Q: The target is a type II toxin-antitoxin system HicA family toxin from Haloferacales, possibly one domain of it.

Target sequence: MSGPPRDFSGREIVSVLSSFGYRKDRQRGSHAIMKYTNPDTNEVRTVTVPLHDRVKIGTLQSIAEQCGADDFDAWCRWIDEHR

Starting nanobody, numbered sequentially: QVQLQESGGGLVQAGGSLRLSCAASGRTSSIYAMGWFRQAPGKEREFVAAINWSDGKTYDADSVKGRFAISRDNAKNTVYLQMNSLKPEDTAVYYCAAWLMPLPVDRVSAADYWGQGTQVTVSS

Predicted structure:
């Protein structure tokens, strides 16, 4: 295999984010609004995750960017490792 | 949660060496990377070095490249910063940091947990 898998459901992404301290702040239609509060700085990061069975790659890239990642492959490996 | 405890700081003459240690405890199985920042009086906290927990890849700030070396002992959940050829400009409080998520290590906002800091003072 030549890279990390990139076929994730929205529910898988929400599950991983939740296990790392994000909380589901609310749901707007088919989108979960996830919030992370840094435990030491109290900065808040907000990530919107569509709850589709298969999230399109452009949307995956957007989710990773909202998480603060700049290495999409590393982010995908992380999701895959913890799903 | 993750708790970080630094040790090894102190007073040293210019040209000397120190080795900093940072032990992690708590929910350590989720650690993605560990590393060090420093903050001199009146300055912003700046990146020094980091090491990825799974593959051992290291990241160094240009200002310390060739002089500082980061390493890890996964069995002890500990990272080390070997500081050689110390200069008065290296004087700062050194903070251990831990990242749980695969975010850029050179940004303060990306780190999830911080230690209390250990003072390093380099006299000329």
């Amino acid at each position: 295999m030549s890279g990390p898998p990139r076929d994730f459901s929205g529910r898988e992404i929400v599950s991983v984010l939740s296990s790392f301290g994000y909380r589901k702040d609310r749901q707007r239609g088919s989108h979960a609004i996830m919030k992370y509060t840094n435990p030491d700085t109290n900065e808040v990061r907000t990530v919107t995750v569509p709850l589709h069975d298969r999230v399109k790659i452009g949307t995956l890239q957007s989710i990773a960017e909202q998480c603060g990642a700049d290495d999409f492959d590393a982010w995908c490996r992380w999701i895959d490792e913890h799903r | 949660q993750v708790q970080l405890q630094e040790s090894g700081g102190g007073l040293v003459q210019a040209g000397g060496s120190l080795r900093l240690s940072c032990a992690a405890s708590g929910r350590t199985s989720s650690i993605y990377a560990m590393g060090w920042f420093r903050q001199a009086p009146g300055k912003e906290r700046e990146f020094v070095a980091a090491i990825n927990w799974s593959d051992g890849k290291t990241y160094d700030a240009d200002s310390v490249k060739g002089r500082f070396a980061i390493s890890r002992d996964n069995a002890k959940n500990t990272v080390y910063l070997q500081m050689n050829s110390l200069k008065p400009e290296d004087t700062a409080v050194y903070y251990c940091a831990a990242w749980l998520m695969p975010l850029p290590v050179d940004r303060v906002s990306a780190a999830d947990y911080w230690g209390q800091g250990t003072q390093v003072t380099v006299s000329s």

A: The structures and binding effects described here may be plausible, but all are computed rather than measured.

Q: The first trial is D112Y. The binder's Asp112, in CDR3, hydrogen-bonds to target Tyr36. Predicted gain, loss or wash?

A: A large predicted loss, with no reliable pose. A bulky ring may not fit where the short aspartate sits.

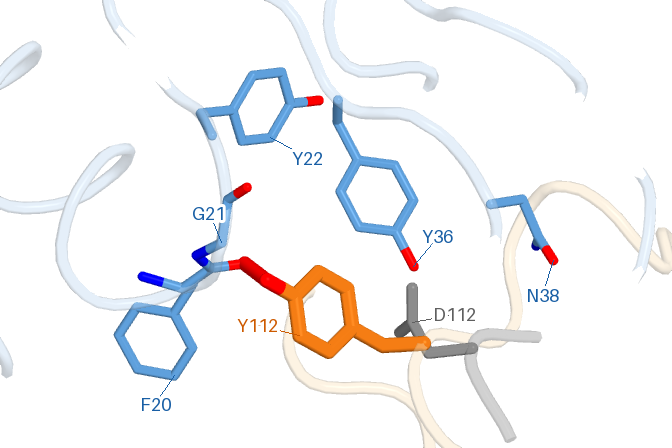
D112Y near target Tyr36 and Asn38, with the old side chain gray, the new one orange and target residues blue. In every panel, a dashed line is a polar contact in that particular model; the text counts only contacts that most of the models share.

Q: In CDR3, Pro102 rests against target Ala74, Trp75 and Trp78, and Tyr113 against target Pro39. Does P102G with Y113N strengthen predicted binding?

A: No, it gets much weaker, and the model cannot place the binder confidently. Both mutations remove a packing ring, so either could be responsible.

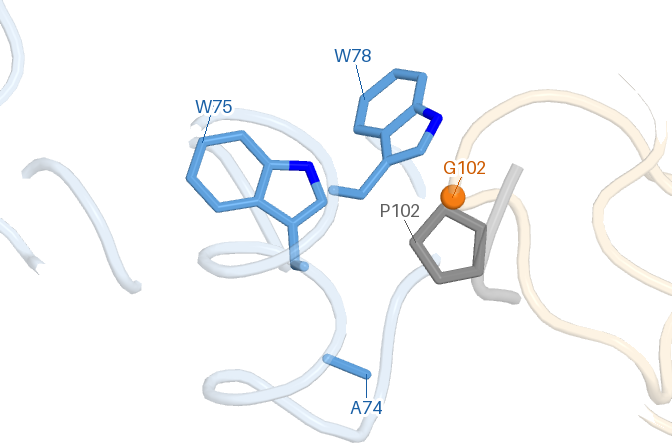
P102G beside target Ala74, Trp75 and Trp78.

Q: Next, P102N with A111D. The backbone of CDR3's Ala111 hydrogen-bonds to target Asn38. True or false: this pair would cost binding.

A: True, predicted binding falls sharply and no dependable pose emerges. Polar asparagine may suit the target's tryptophans poorly, but the added charge could also matter.

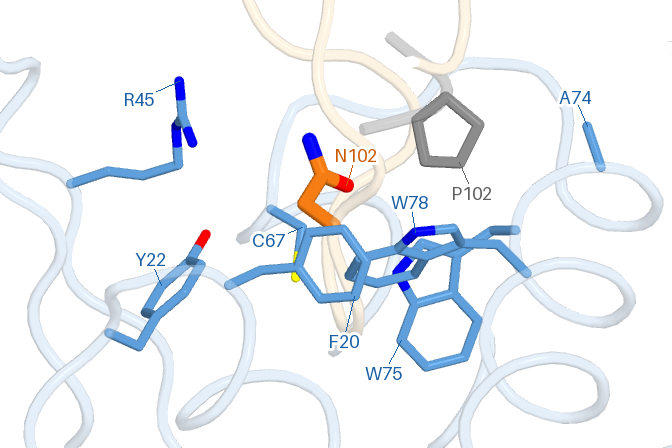
P102N near target Ala74, Trp75 and Trp78.

Q: Leu103, also in CDR3, lies against target Gly68 and Ala69. Quick check on L103T: gain, loss or wash?

A: A heavy predicted loss, leaving the pose uncertain. Threonine is shorter and more polar, and probably covers this flat patch less well.

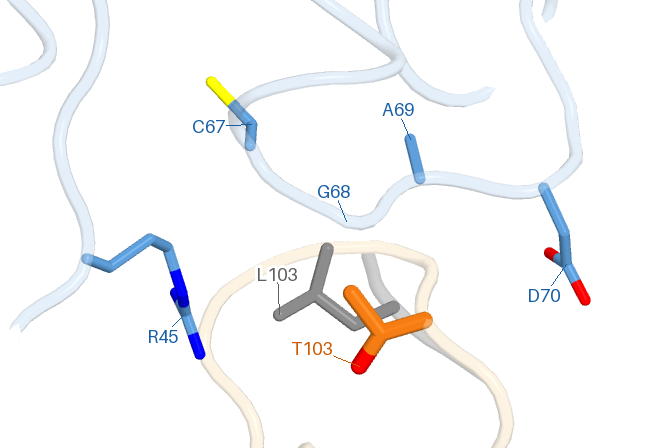
L103T beside target Gly68 and Ala69.

Q: Does D112Y with Y113V, at the positions contacting target Tyr36 and Pro39, improve modelled binding?

A: No, it is far weaker, without a trustworthy pose. D112Y does that alone, so we learn little about valine.

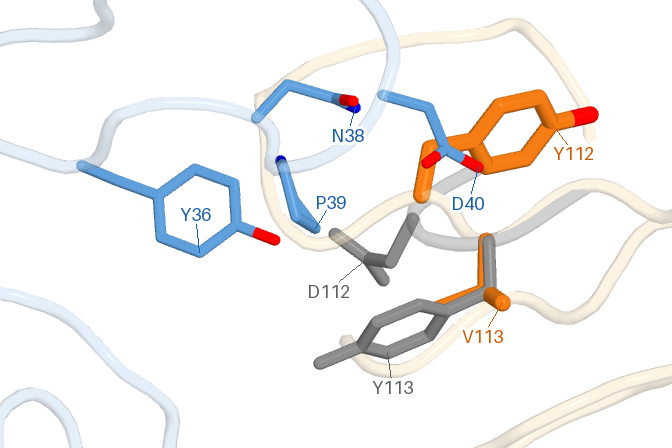
D112Y and Y113V near target Tyr36 and Pro39.

Q: True or false: L103Y with Y113N, replacing side chains that meet target Gly68, Ala69 and Pro39, would weaken binding.

A: True, the predicted drop is large and the binder's placement unclear. Tyrosine may crowd the patch, or losing the ring against Pro39 may hurt.

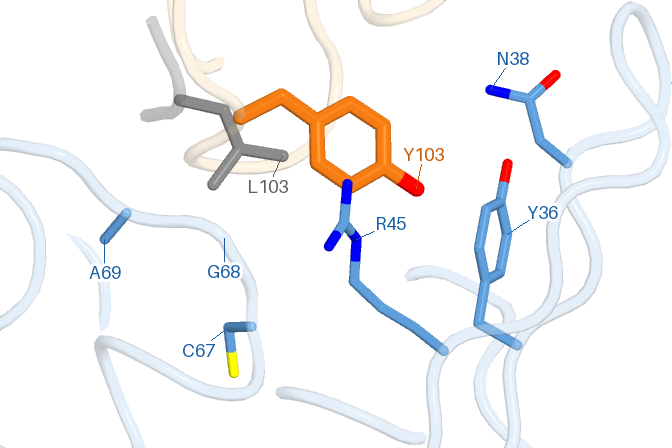
L103Y near target Gly68 and Ala69.

Q: Back to Asp112 and its hydrogen bond to target Tyr36. Is D112N a gain, a loss or a wash?

A: A predicted gain, and it becomes the running best. Asn112 only grazes Tyr36. The binder also loses the hydrogen bond from CDR1's Arg27 to the backbone of target Ser19, and its packing on target Ala74 and Ala69. These contacts don't explain the gain. Perhaps the site prefers aspartate's shape without its charge.

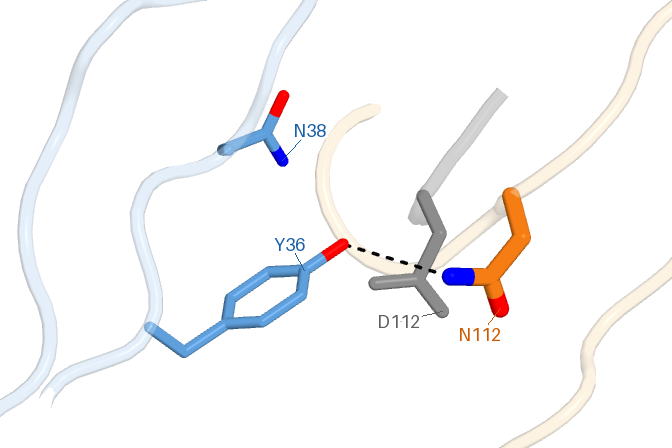
D112N beside target Tyr36 and Asn38.

Q: With Asn112 carried forward, Leu103 packs against just target Gly68. Does L103H strengthen predicted binding?

A: No, it weakens greatly, with no settled pose. As with threonine and tyrosine, a more polar side chain may be a poor substitute for leucine.

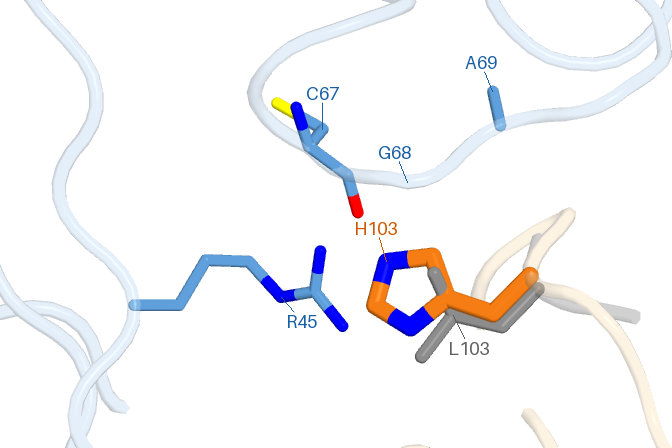
L103H near target Gly68 and Ala69.

Q: Pro102 now leans on target Trp75 and Trp78. True or false: P102A would cost binding.

A: True, much is lost in the prediction, along with any clear pose. Alanine is nonpolar too, which suggests proline's ring matters, for packing or for holding the loop's shape.

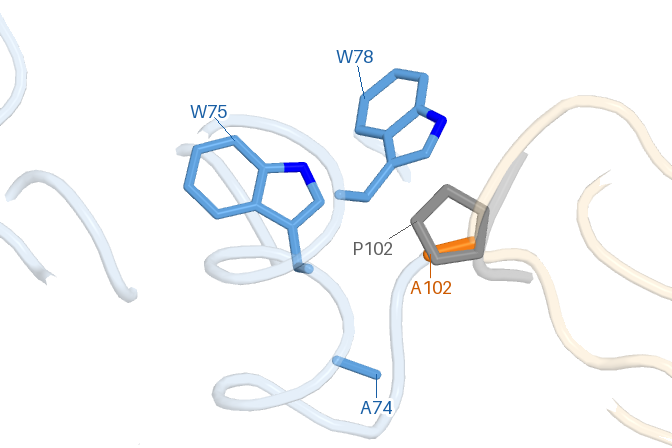
P102A beside target Trp75 and Trp78.

Q: Ser30 in CDR1 and Leu100 in CDR3 both touch target Phe20, and Leu100 has a backbone hydrogen bond with target Trp78. S30L with L100F: gain, loss or wash?

A: A predicted loss. Both keep those contacts, and Phe100 also reaches target Tyr22 and Tyr36. The pose shifts: the binder regains its contacts with target Ala74, Ala69 and Asn38, but its Met101 leaves target Phe20 and Tyr36. The phenyl ring may be displacing methionine, though that doesn't clearly explain the loss.

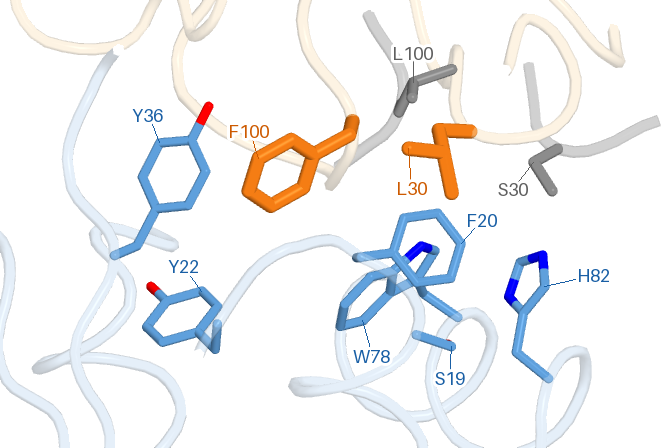
L100F and S30L near target Phe20, Tyr22, Tyr36 and Trp78.

Q: Ser54 in CDR2 just brushes target Glu81, while Leu100 meets target Phe20 and Trp78. Does S54T with L100I strengthen modelled binding?

A: No, it is much weaker, and no pose is convincing. Isoleucine's branch near the backbone could disturb CDR3, but the threonine cannot be ruled out.

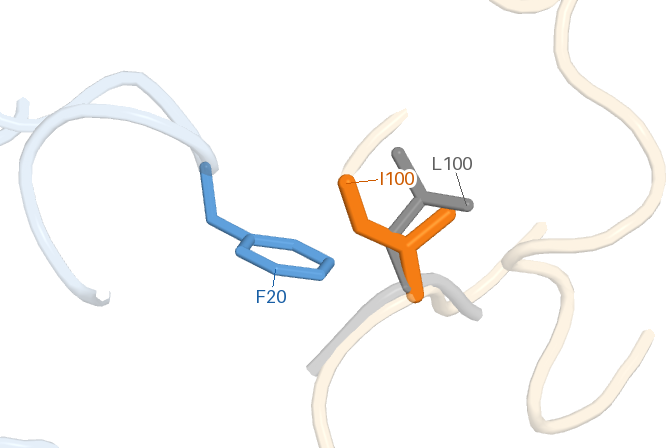
L100I beside target Phe20.

Q: True or false: S30L alone, at the edge of target Phe20, would cost binding.

A: False, predicted binding stays about the same, and the running best keeps serine. Leu30 touches Phe20 too, so the position seems tolerant. The earlier loss with L100F therefore probably involves phenylalanine or the combination.

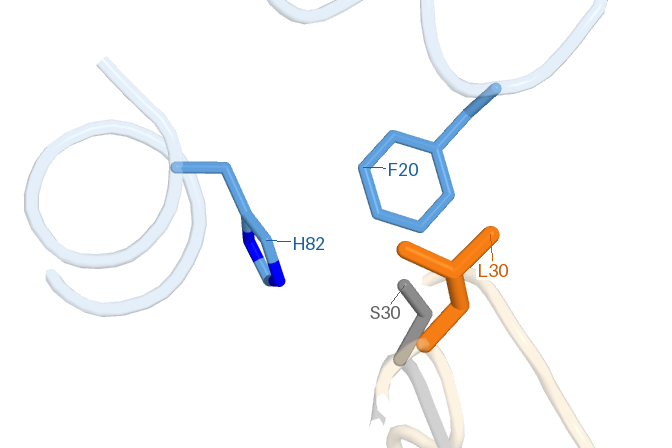
S30L near target Phe20 and His82.

Q: Now Y32W with L100F. Tyr32 in CDR1 makes only glancing contact with target Ala74, and Leu100 still meets target Phe20 and Trp78. Gain, loss or wash?

A: A large predicted gain, and both mutations join Asn112 in the running best. Phe100 nestles among target Phe20, Tyr22 and Tyr36 and keeps the backbone bond with Trp78. Trp32 has no lasting target contact.

As the pose shifts, the binder's Met101 trades target Phe20 and Tyr36 for Cys67 and Trp75, its Pro102 leaves Trp75, and its Arg27 bonds to Ser19 again. Phenylalanine makes the same contacts as in the weaker S30L pairing, so those alone don't explain the gain. Trp32 may support CDR3 from within the binder, but neither mutation is tried alone.

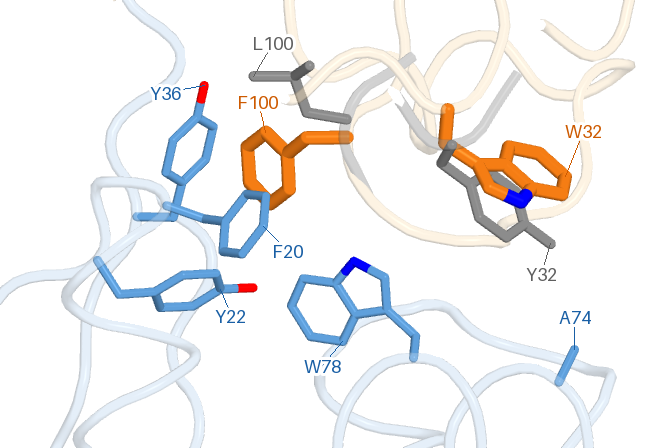
L100F and Y32W near target Phe20, Tyr22, Tyr36, Ala74 and Trp78.

Q: Asn112 now packs against target Tyr36 and forms backbone hydrogen bonds with it and Asn38, while Tyr113 rests on target Pro39. Does N112D with Y113S strengthen predicted binding?

A: No, it gets far weaker. Asp112 hardly reaches Tyr36, and Ser113 holds no steady contact. The pose moves, costing the binder's Arg27, Ser30 and Phe100 their respective contacts with target Ser19, Phe20 and Tyr22. Its Met101 returns to Phe20 and Tyr36, and its Pro102 to Trp75. The restored charge and the missing ring could both contribute.

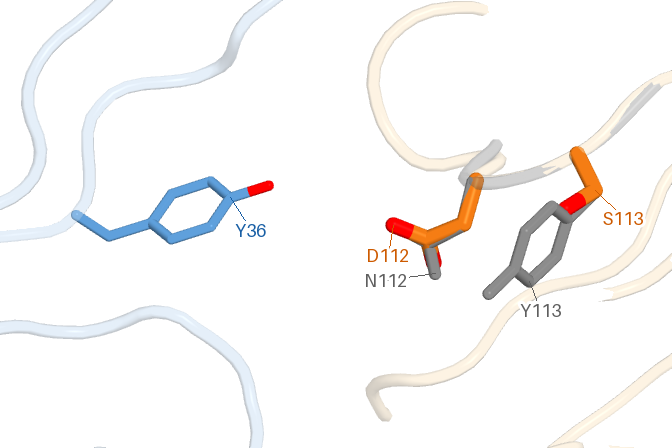
N112D and Y113S with target Tyr36.

Q: Pro104 in CDR3 sits against target Asp70. True or false: P104S would cost binding.

A: True, predicted binding drops steeply and the pose becomes unreliable. Serine could hydrogen-bond to aspartate, but proline's rigidity probably matters more.

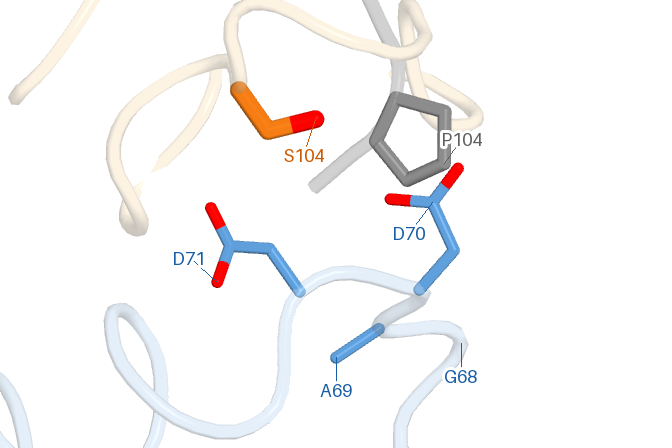
P104S beside target Asp70.

Q: S30T with P104F changes the residues touching target Phe20 and Asp70. Gain, loss or wash?

A: A large predicted loss, with no credible pose. Position 30 tolerates leucine in an earlier design, so losing proline is the likelier cause, though this pair cannot establish that.

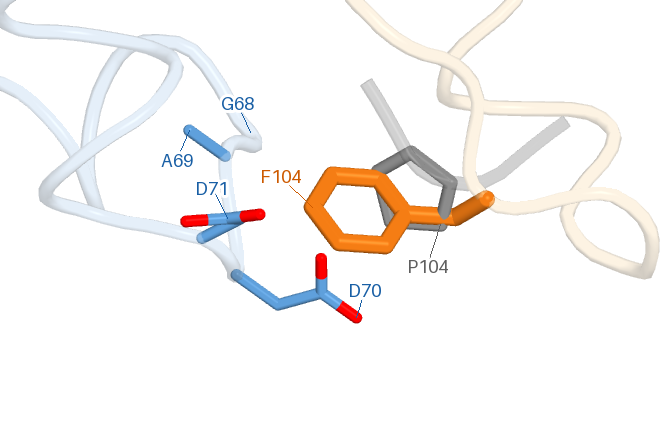
P104F near target Ala69 and Asp70.

Q: Pro102 currently contacts target Ala74 and Trp78. Does P102I strengthen modelled binding?

A: No, it is much weaker. The binder takes a different pose, with Ile102 against target Glu43 and Arg45. A larger nonpolar side chain apparently cannot replace proline's shape and backbone constraint.

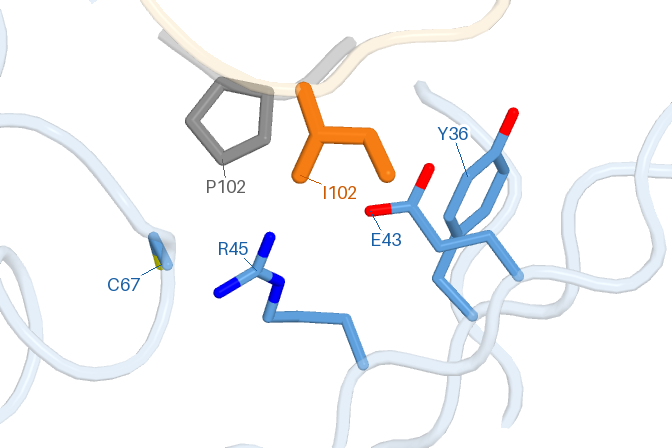
P102I near target Glu43 and Arg45.

Q: Which design comes out best overall?

A: The one carrying Y32W, L100F and D112N. It is predicted to bind far better than the starting nanobody, with a confidently modelled interface.

Final sequence: QVQLQESGGGLVQAGGSLRLSCAASGRTSSIWAMGWFRQAPGKEREFVAAINWSDGKTYDADSVKGRFAISRDNAKNTVYLQMNSLKPEDTAVYYCAAWFMPLPVDRVSAANYWGQGTQVTVSS

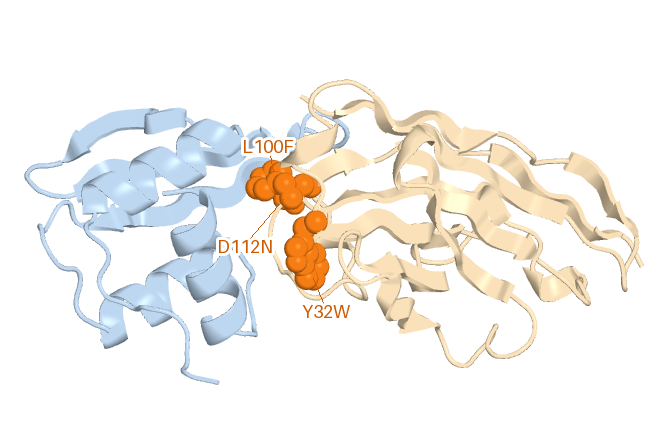
The final complex, with the target pale blue, the binder pale orange and the mutated side chains as orange spheres.

Q: What does this target want from a binder?

A: The predictions favor a well-shaped CDR3 spread over the target's aromatic surface. The binder's Phe100 meets Phe20, Tyr22 and Tyr36, though it is favored only alongside Trp32. Its Met101 covers Cys67, Trp75 and Trp78. Proline is preferred at 102, against Ala74 and Trp78, and at 104, against Asp70, with nonpolar leucine between them on Gly68 and Ala69.

Further along, the predictions favor small, neutral asparagine at 112, by target Tyr36 and Asn38. Tyr113 on target Pro39 seems worth keeping, although it is never changed alone. Binder Arg107 forms a salt bridge with target Asp70, and binder Arg27, Ser109, Ala111 and Trp114 make backbone-mediated hydrogen bonds with target Ser19, Arg45, Asn38 and Asp40, respectively. The importance of these bonds is not tested separately. Position 30 appears more forgiving.

The predictions argue against replacing either proline, putting more polar side chains at 103, or placing a negative charge or bulky ring at 112.